Side-chain replacements in a minibinder against a bacterial GFA family protein

The target was a bacterial GFA family protein: MGCARRDWRNNNFRAGFREHRCTGDPRMQDYPEKLTGGCLCGAVRFETTMKPFKVSYCHCESCRKATAAPVLAILLFYEGGVRFTRGEPKRYESSPGVFRGHCSVCGSPLSWEGIWHDKPIIEVYVASLDDPEACSPDRHAFIDERLSWFDVADDLPRYSGTSPES

The starting binder was: QRRRRLEEIREEIERARRAAEGHYQEQFQRLLRRIDFDEGADPEEILRRFRRIRDRHRDDIREYFGEELQ

Computed backbone of the complex, before any changes:
Amino acid sequence: MGCARRDWRNNNFRAGFREHRCTGDPRMQDYPEKLTGGCLCGAVRFETTMKPFKVSYCHCESCRKATAAPVLAILLFYEGGVRFTRGEPKRYESSPGVFRGHCSVCGSPLSWEGIWHDKPIIEVYVASLDDPEACSPDRHAFIDERLSWFDVADDLPRYSGTSPES
Amino acid sequence: QRRRRLEEIREEIERARRAAEGHYQEQFQRLLRRIDFDEGADPEEILRRFRRIRDRHRDDIREYFGEELQ
Repeated sequence: MGCARRDWRNNNFRAGFREHRCTGDPRMQDYPEKLTGGCLCGAVRFETTMKPFKVSYCHCESCRKATAAPVLAILLFYEGGVRFTRGEPKRYESSPGVFRGHCSVCGSPLSWEGIWHDKPIIEVYVASLDDPEACSPDRHAFIDERLSWFDVADDLPRYSGTSPES
Repeated sequence: QRRRRLEEIREEIERARRAAEGHYQEQFQRLLRRIDFDEGADPEEILRRFRRIRDRHRDDIREYFGEELQ
């Protein structure tokens, strides 16, 4: 795959529109294995111990209700991928076997635990990272539940439900 | 009449919730809570939302295991 960008219009002008993307899909981001984050007040801290197997926006109503935000950006890990290094979230069983964690001191939503394709997983959120720029989502899940007045301008794949691994 | 309709819908949703996982399980649980706690719950609206969620769940399962479900 050759990607040739020609910008003969940009000699002395700052038009900025010479970016040419190859027609092939860009590779997914190579996410870091170790990330750190926590709640607003610092009472709960975590670190990751593996790469997330998926990083996704989720528009579903449950995620919106749990965070009071129009969308949630989620890092997904198989069991063991997240370790709490200070404190731990208080867990609310939102459905049998499904737990949402939050800081009992400041209320920050922090985690979701449940089963995905017969495997236990834990989710933490991009906005809770110390460096939230380290892991940008590369897809949207539950797009049909998106609020009509909220839109993210990108070309990422949109799924009506969950998205596949990788 | 409306209450009986809601109870029939509840049973269908509960069966689907027990078979579901992850965020789908939570979405069904939220519909069950609407039946329990929203005195103005409209049975047909709840049923439409349930069916939409159920159909998406089924499509996800097919997509993930699709080659084996031919």

All structures and outcomes were computed, by comparing predicted interfaces, and none was measured.

Within the binder, the first replacements, R30L and R49K, increased its predicted affinity for the target. R30, on helix 2, had formed a salt bridge with target E61 but sat near the like charge of target K65. Leucine lay against both, while K49 on helix 3 kept its own bridge to target E61. Relief of repulsion may explain the gain, though the replacements were not separated. This mutant became the baseline.

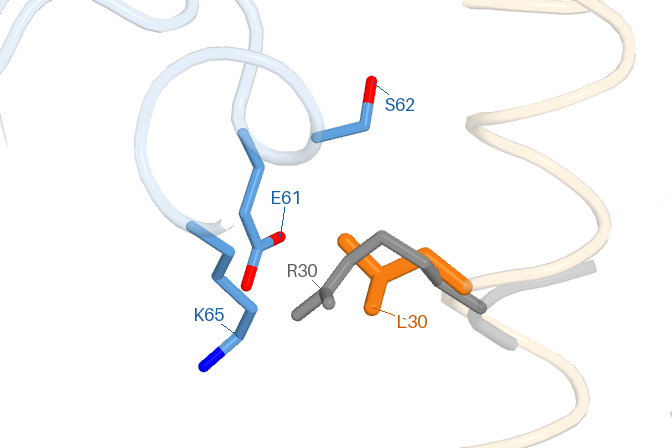
R30L beside target E61, S62 and K65, with the old side chain gray, the new one orange and target residues blue. The close-ups each come from a single predicted structure, whose polar contacts are dashed; some don't hold up in repeat predictions, and the text doesn't count them.

In the Q25L, Y64G and F65Y mutant, predicted recognition of the target was far poorer. Leucine could not make the hydrogen bonds of binder Q25 to target S95 and the P96 backbone. Glycine removed the ring that had rested on target H117, and the new tyrosine only grazed target T162 and P164.

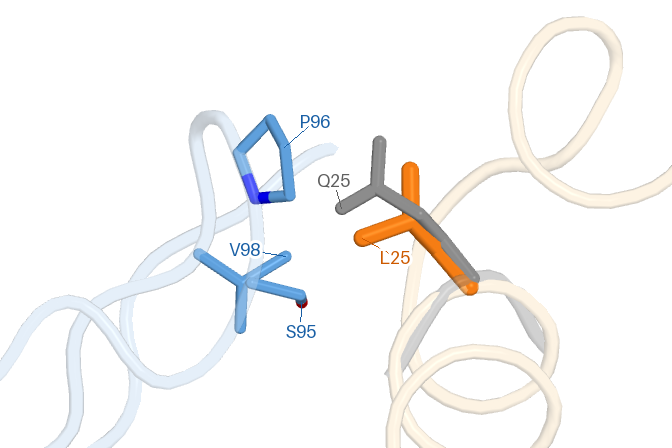
Q25L beside target S95, P96 and V98.

Modelled binding with H23V, E26Q and L30H worsened greatly. The mutant could not be placed reliably, so only the old contacts offered clues. Binder H23 had lain against target W112 and F142 and hydrogen-bonded to target E123, while binder E26 had paired with target R100. Valine lacks the polar ring and glutamine the charge, so either loss could have mattered.

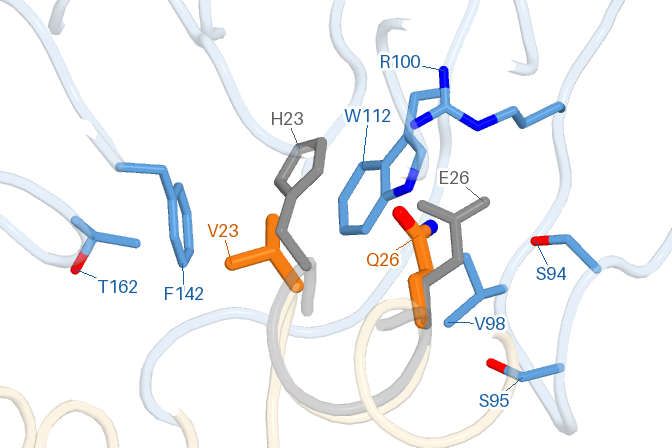
E26Q and H23V, laid onto the earlier pose, beside target S94, R100, W112 and F142.

The Q27M and L30M mutant was compared with the baseline, and its predicted binding was judged equivalent. On helix 2, M27 traded a hydrogen bond to target E145 for contact with target F142. Binder M30 covered target E61 and K65 as leucine had, suggesting that another flexible nonpolar chain could serve there. Neither replacement was kept.

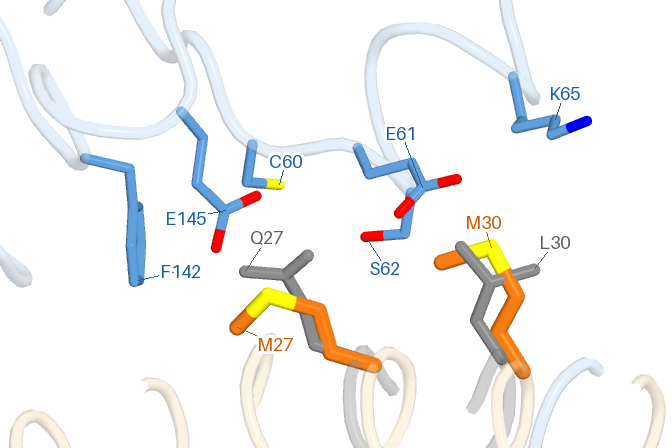
Q27M and L30M beside target C60, E61, K65, F142 and E145.

Carrying E26D and K49M, the binder formed a predicted interaction weaker than the baseline's. Aspartate still paired with target R100 but, being shorter, lost the hydrogen bond to target W112 and the packing against target S62 and V98. Methionine gave up the salt bridge to target E61. Lost reach, lost charge or both may have been responsible.

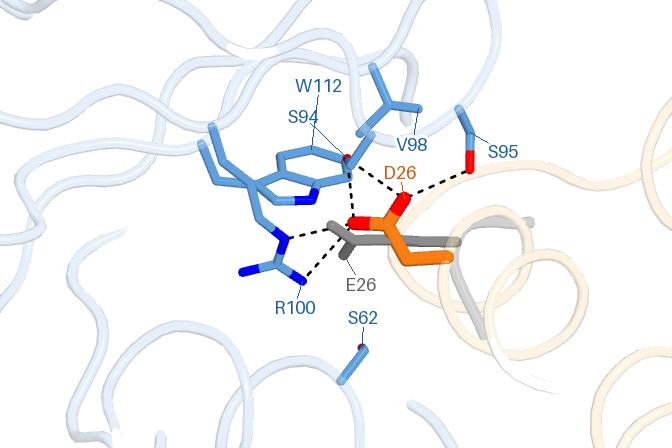
E26D beside target S62, S94, V98, R100 and W112.

Following E21Q and Q25N, the target was expected to be bound about as well as by the baseline. In the binder loop before helix 2, glutamine replaced a like-charge encounter with target D118 by a hydrogen bond. Binder N25 kept the bond to target S95 but lost the one to the P96 backbone. With no net gain, the baseline stayed unchanged.

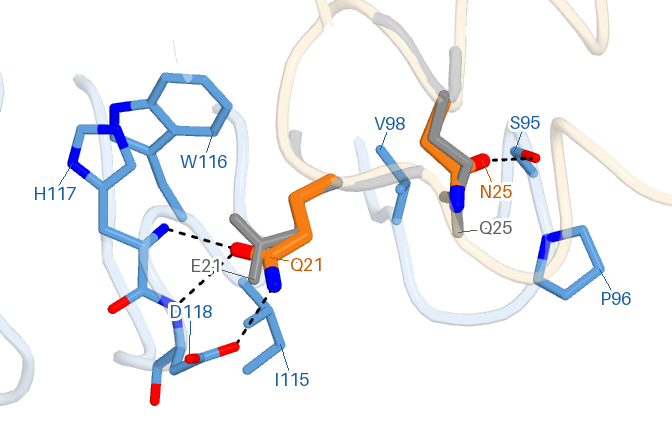
E21Q and Q25N beside target S95, P96, I115 and D118.

The R17Y, R34S and R56F replacements sharply decreased the binder's predicted affinity. No dependable bound arrangement emerged. R17 on helix 1 had rested on target P96, and R56 on helix 3 had hydrogen-bonded to target S160, whereas binder R34 had scarcely reached target E61. Rigid rings may have fitted poorly where flexible arginines had lain.

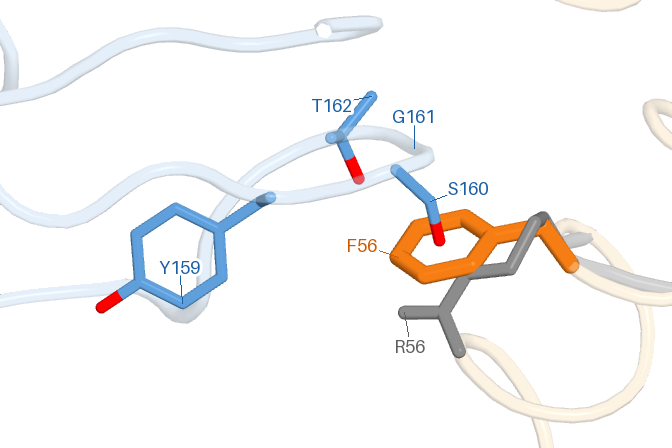
R56F, laid onto the earlier pose, beside target Y159, S160, G161 and T162.

In the E21Q, R56A and I61L mutant, computed recognition of the target was better. Binder Q21 again hydrogen-bonded to target D118. On helix 3, A56 stayed against target S160 without arginine's hydrogen bond, L61 brushed target H117, and R52 gained contact with target D144. Since E21Q had brought no gain alongside Q25N, the helix 3 replacements may have contributed. All three entered the baseline.

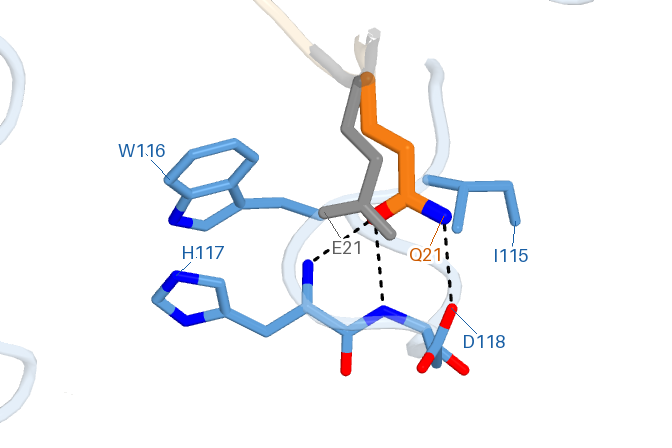
E21Q beside target I115, W116, H117 and D118.

Predicted binding with Q1N and I9L held. Neither the binder's first residue nor position 9 in helix 1 engaged the target consistently, before or after. Binder Q27 lost its hydrogen bond to target E145 at no evident cost. The replacements were not kept.

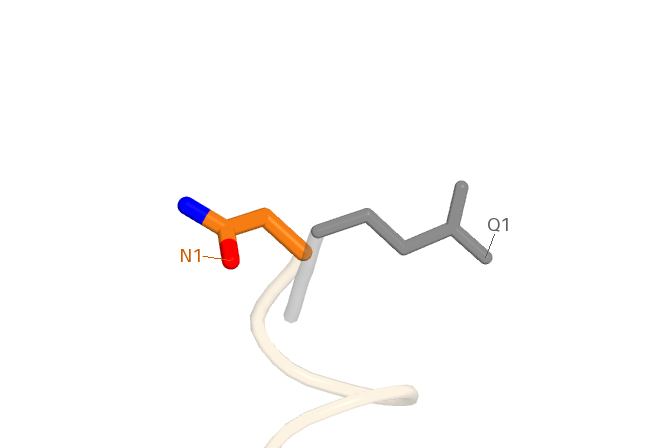
Q1N, with no target residue close enough to be drawn.

Set against the baseline, the Q21R, Q25T and R52E mutant was judged far worse in predicted binding. Its position on the target was uncertain. Arginine may have been too long for the site by target I115 and D118, and threonine too short to bond with target S95 and P96. Glutamate would also have put a negative charge near target D144.

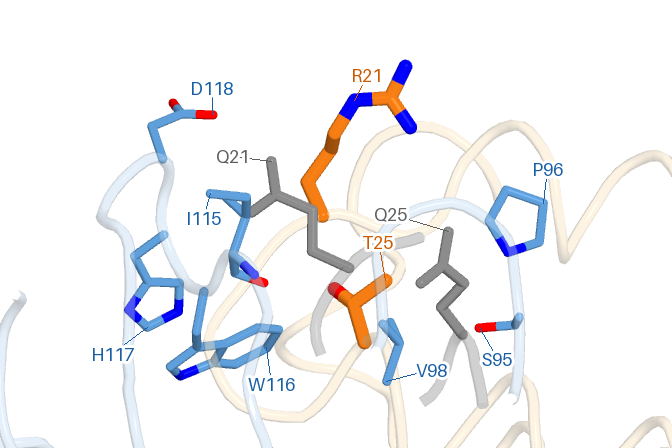
Q21R and Q25T, laid onto the earlier pose, beside target S95, P96, I115 and D118.

Carrying L30Q, K49E and E63S, the binder formed a modelled interaction far weaker than the baseline's. Binder K49 had bridged to target E61 and E145, but glutamate made no lasting contact, plausibly repelled by those acids. Binder Q30 only skimmed the patch that leucine had covered. Binder position 63 remained marginal, near target P164.

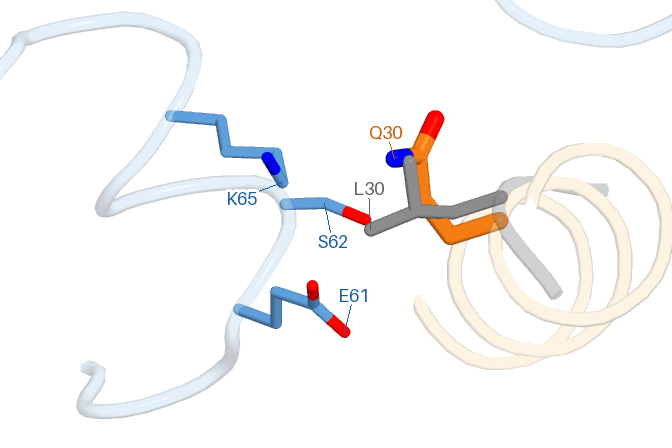
L30Q beside target E61, S62 and K65.

Following Q25N, I53T and F65Y, the target was predicted to be bound better than by the baseline. Where phenylalanine had found no stable partner, Y65 on helix 3 lay against target H117 and hydrogen-bonded to target D118. Binder N25 kept a bond to target S95, and binder position 53 still hardly reached target E145. The tyrosine hydroxyl was a plausible contributor, although F65Y had made neither contact when accompanied by Q25L and Y64G. This mutant became the baseline.

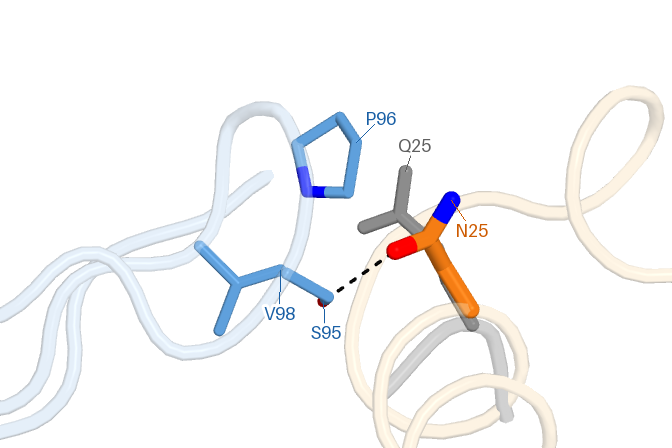
Q25N beside target S95, P96 and V98.

Within the binder, Q21N and N25Q did not appreciably alter predicted affinity. The shorter N21 lost its hydrogen bonds to target D118, and binder G22 lost its backbone bond to target I115. Binder Q25 regained the target P96 backbone, and binder R34 paired with target E61, perhaps compensating. The baseline was retained.

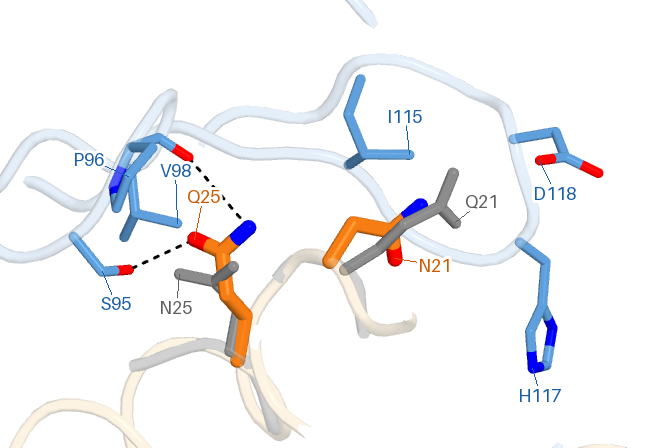
N25Q and Q21N beside target S95, P96, I115 and D118.

In the N25F, L30F and E63Y mutant, modelled recognition was much poorer. The prediction gave no trustworthy placement. Phenylalanine could not replace the hydrogen bond from binder N25 to target S95. The other rings may have crowded the sites where binder L30 had met target E61 and K65, and binder E63 had met target G16 and F17.

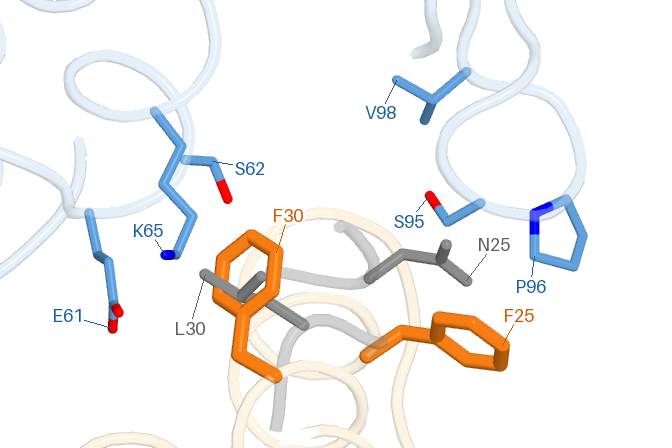
L30F and N25F, laid onto the earlier pose, beside target E61, K65, S95 and P96.

Computed binding with L30Q, A56S and D60N worsened. The direct contacts did not explain it: all three positions kept their partners, and serine added a hydrogen bond to the target G161 backbone. Binder E26 and Q27 did lose backbone-mediated bonds to target S95 and S62, which may reflect a less favorable seating of helix 2.

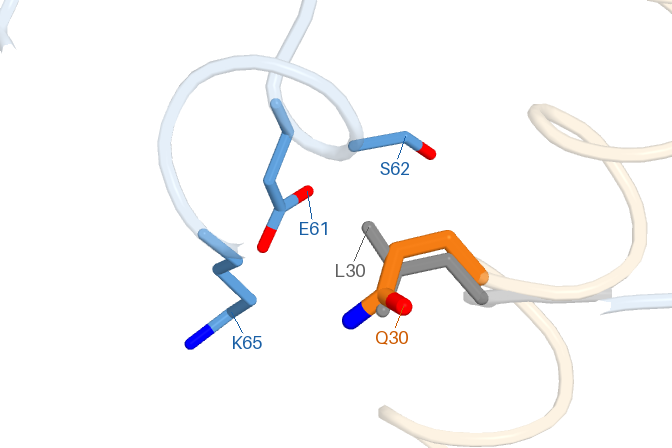
L30Q beside target E61, S62 and K65.

The L30R, D59R and Y65F mutant was weighed against the baseline, and its predicted binding was judged far worse. Binder R30 recovered the salt bridge to target E61, along with the like-charge approach to target K65. Phenylalanine lost tyrosine's hold on target H117 and D118. A new hydrogen bond from binder R59 to target S160 apparently did not compensate.

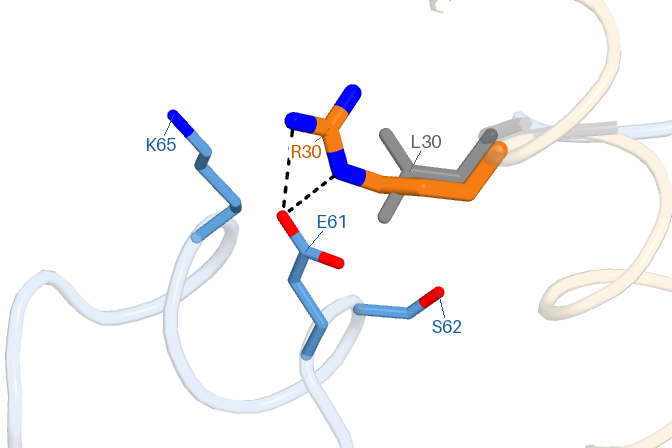
L30R beside target E61, S62 and K65.

The best design carried E21Q, Q25N, R30L, R49K, I53T, R56A, I61L and F65Y. It was predicted to bind far better than the starting binder, with a confidently modelled interface.

Its sequence was: QRRRRLEEIREEIERARRAAQGHYNEQFQLLLRRIDFDEGADPEEILRKFRRTRDAHRDDLREYYGEELQ

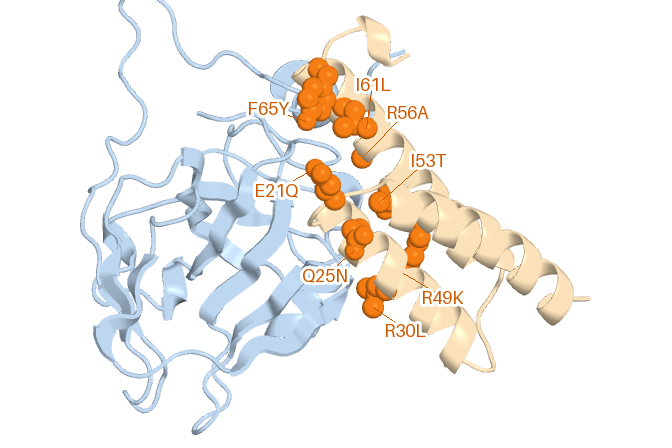
The final complex, with the target pale blue, the binder pale orange and side chains that differ from the start as orange spheres.

The predictions favored a binder whose helix 2 carried the center of the interface. That meant a polar ring at H23 for target W112, E123 and F142, and a full-length acid at E26 for target S94, R100 and W112. Binder position 25 suited either amide, bonded to target S95, and position 30 suited leucine or methionine across target E61 and K65. Around this center, the favored binder had a neutral amide at 21 near target D118, a positive charge at 49 for target E61, a small residue at 56, and tyrosines at 64 and 65 against the target stretch from W116 to K119.

Because replacements always came in groups, these preferences remained inferences. On the binder, the predictions disfavored mutants that shortened or neutralized E26, removed the rings of H23 or Y64, put nonpolar residues at 25, placed acids at 49 or 52, or introduced arginine, glutamine or an aromatic ring at 30.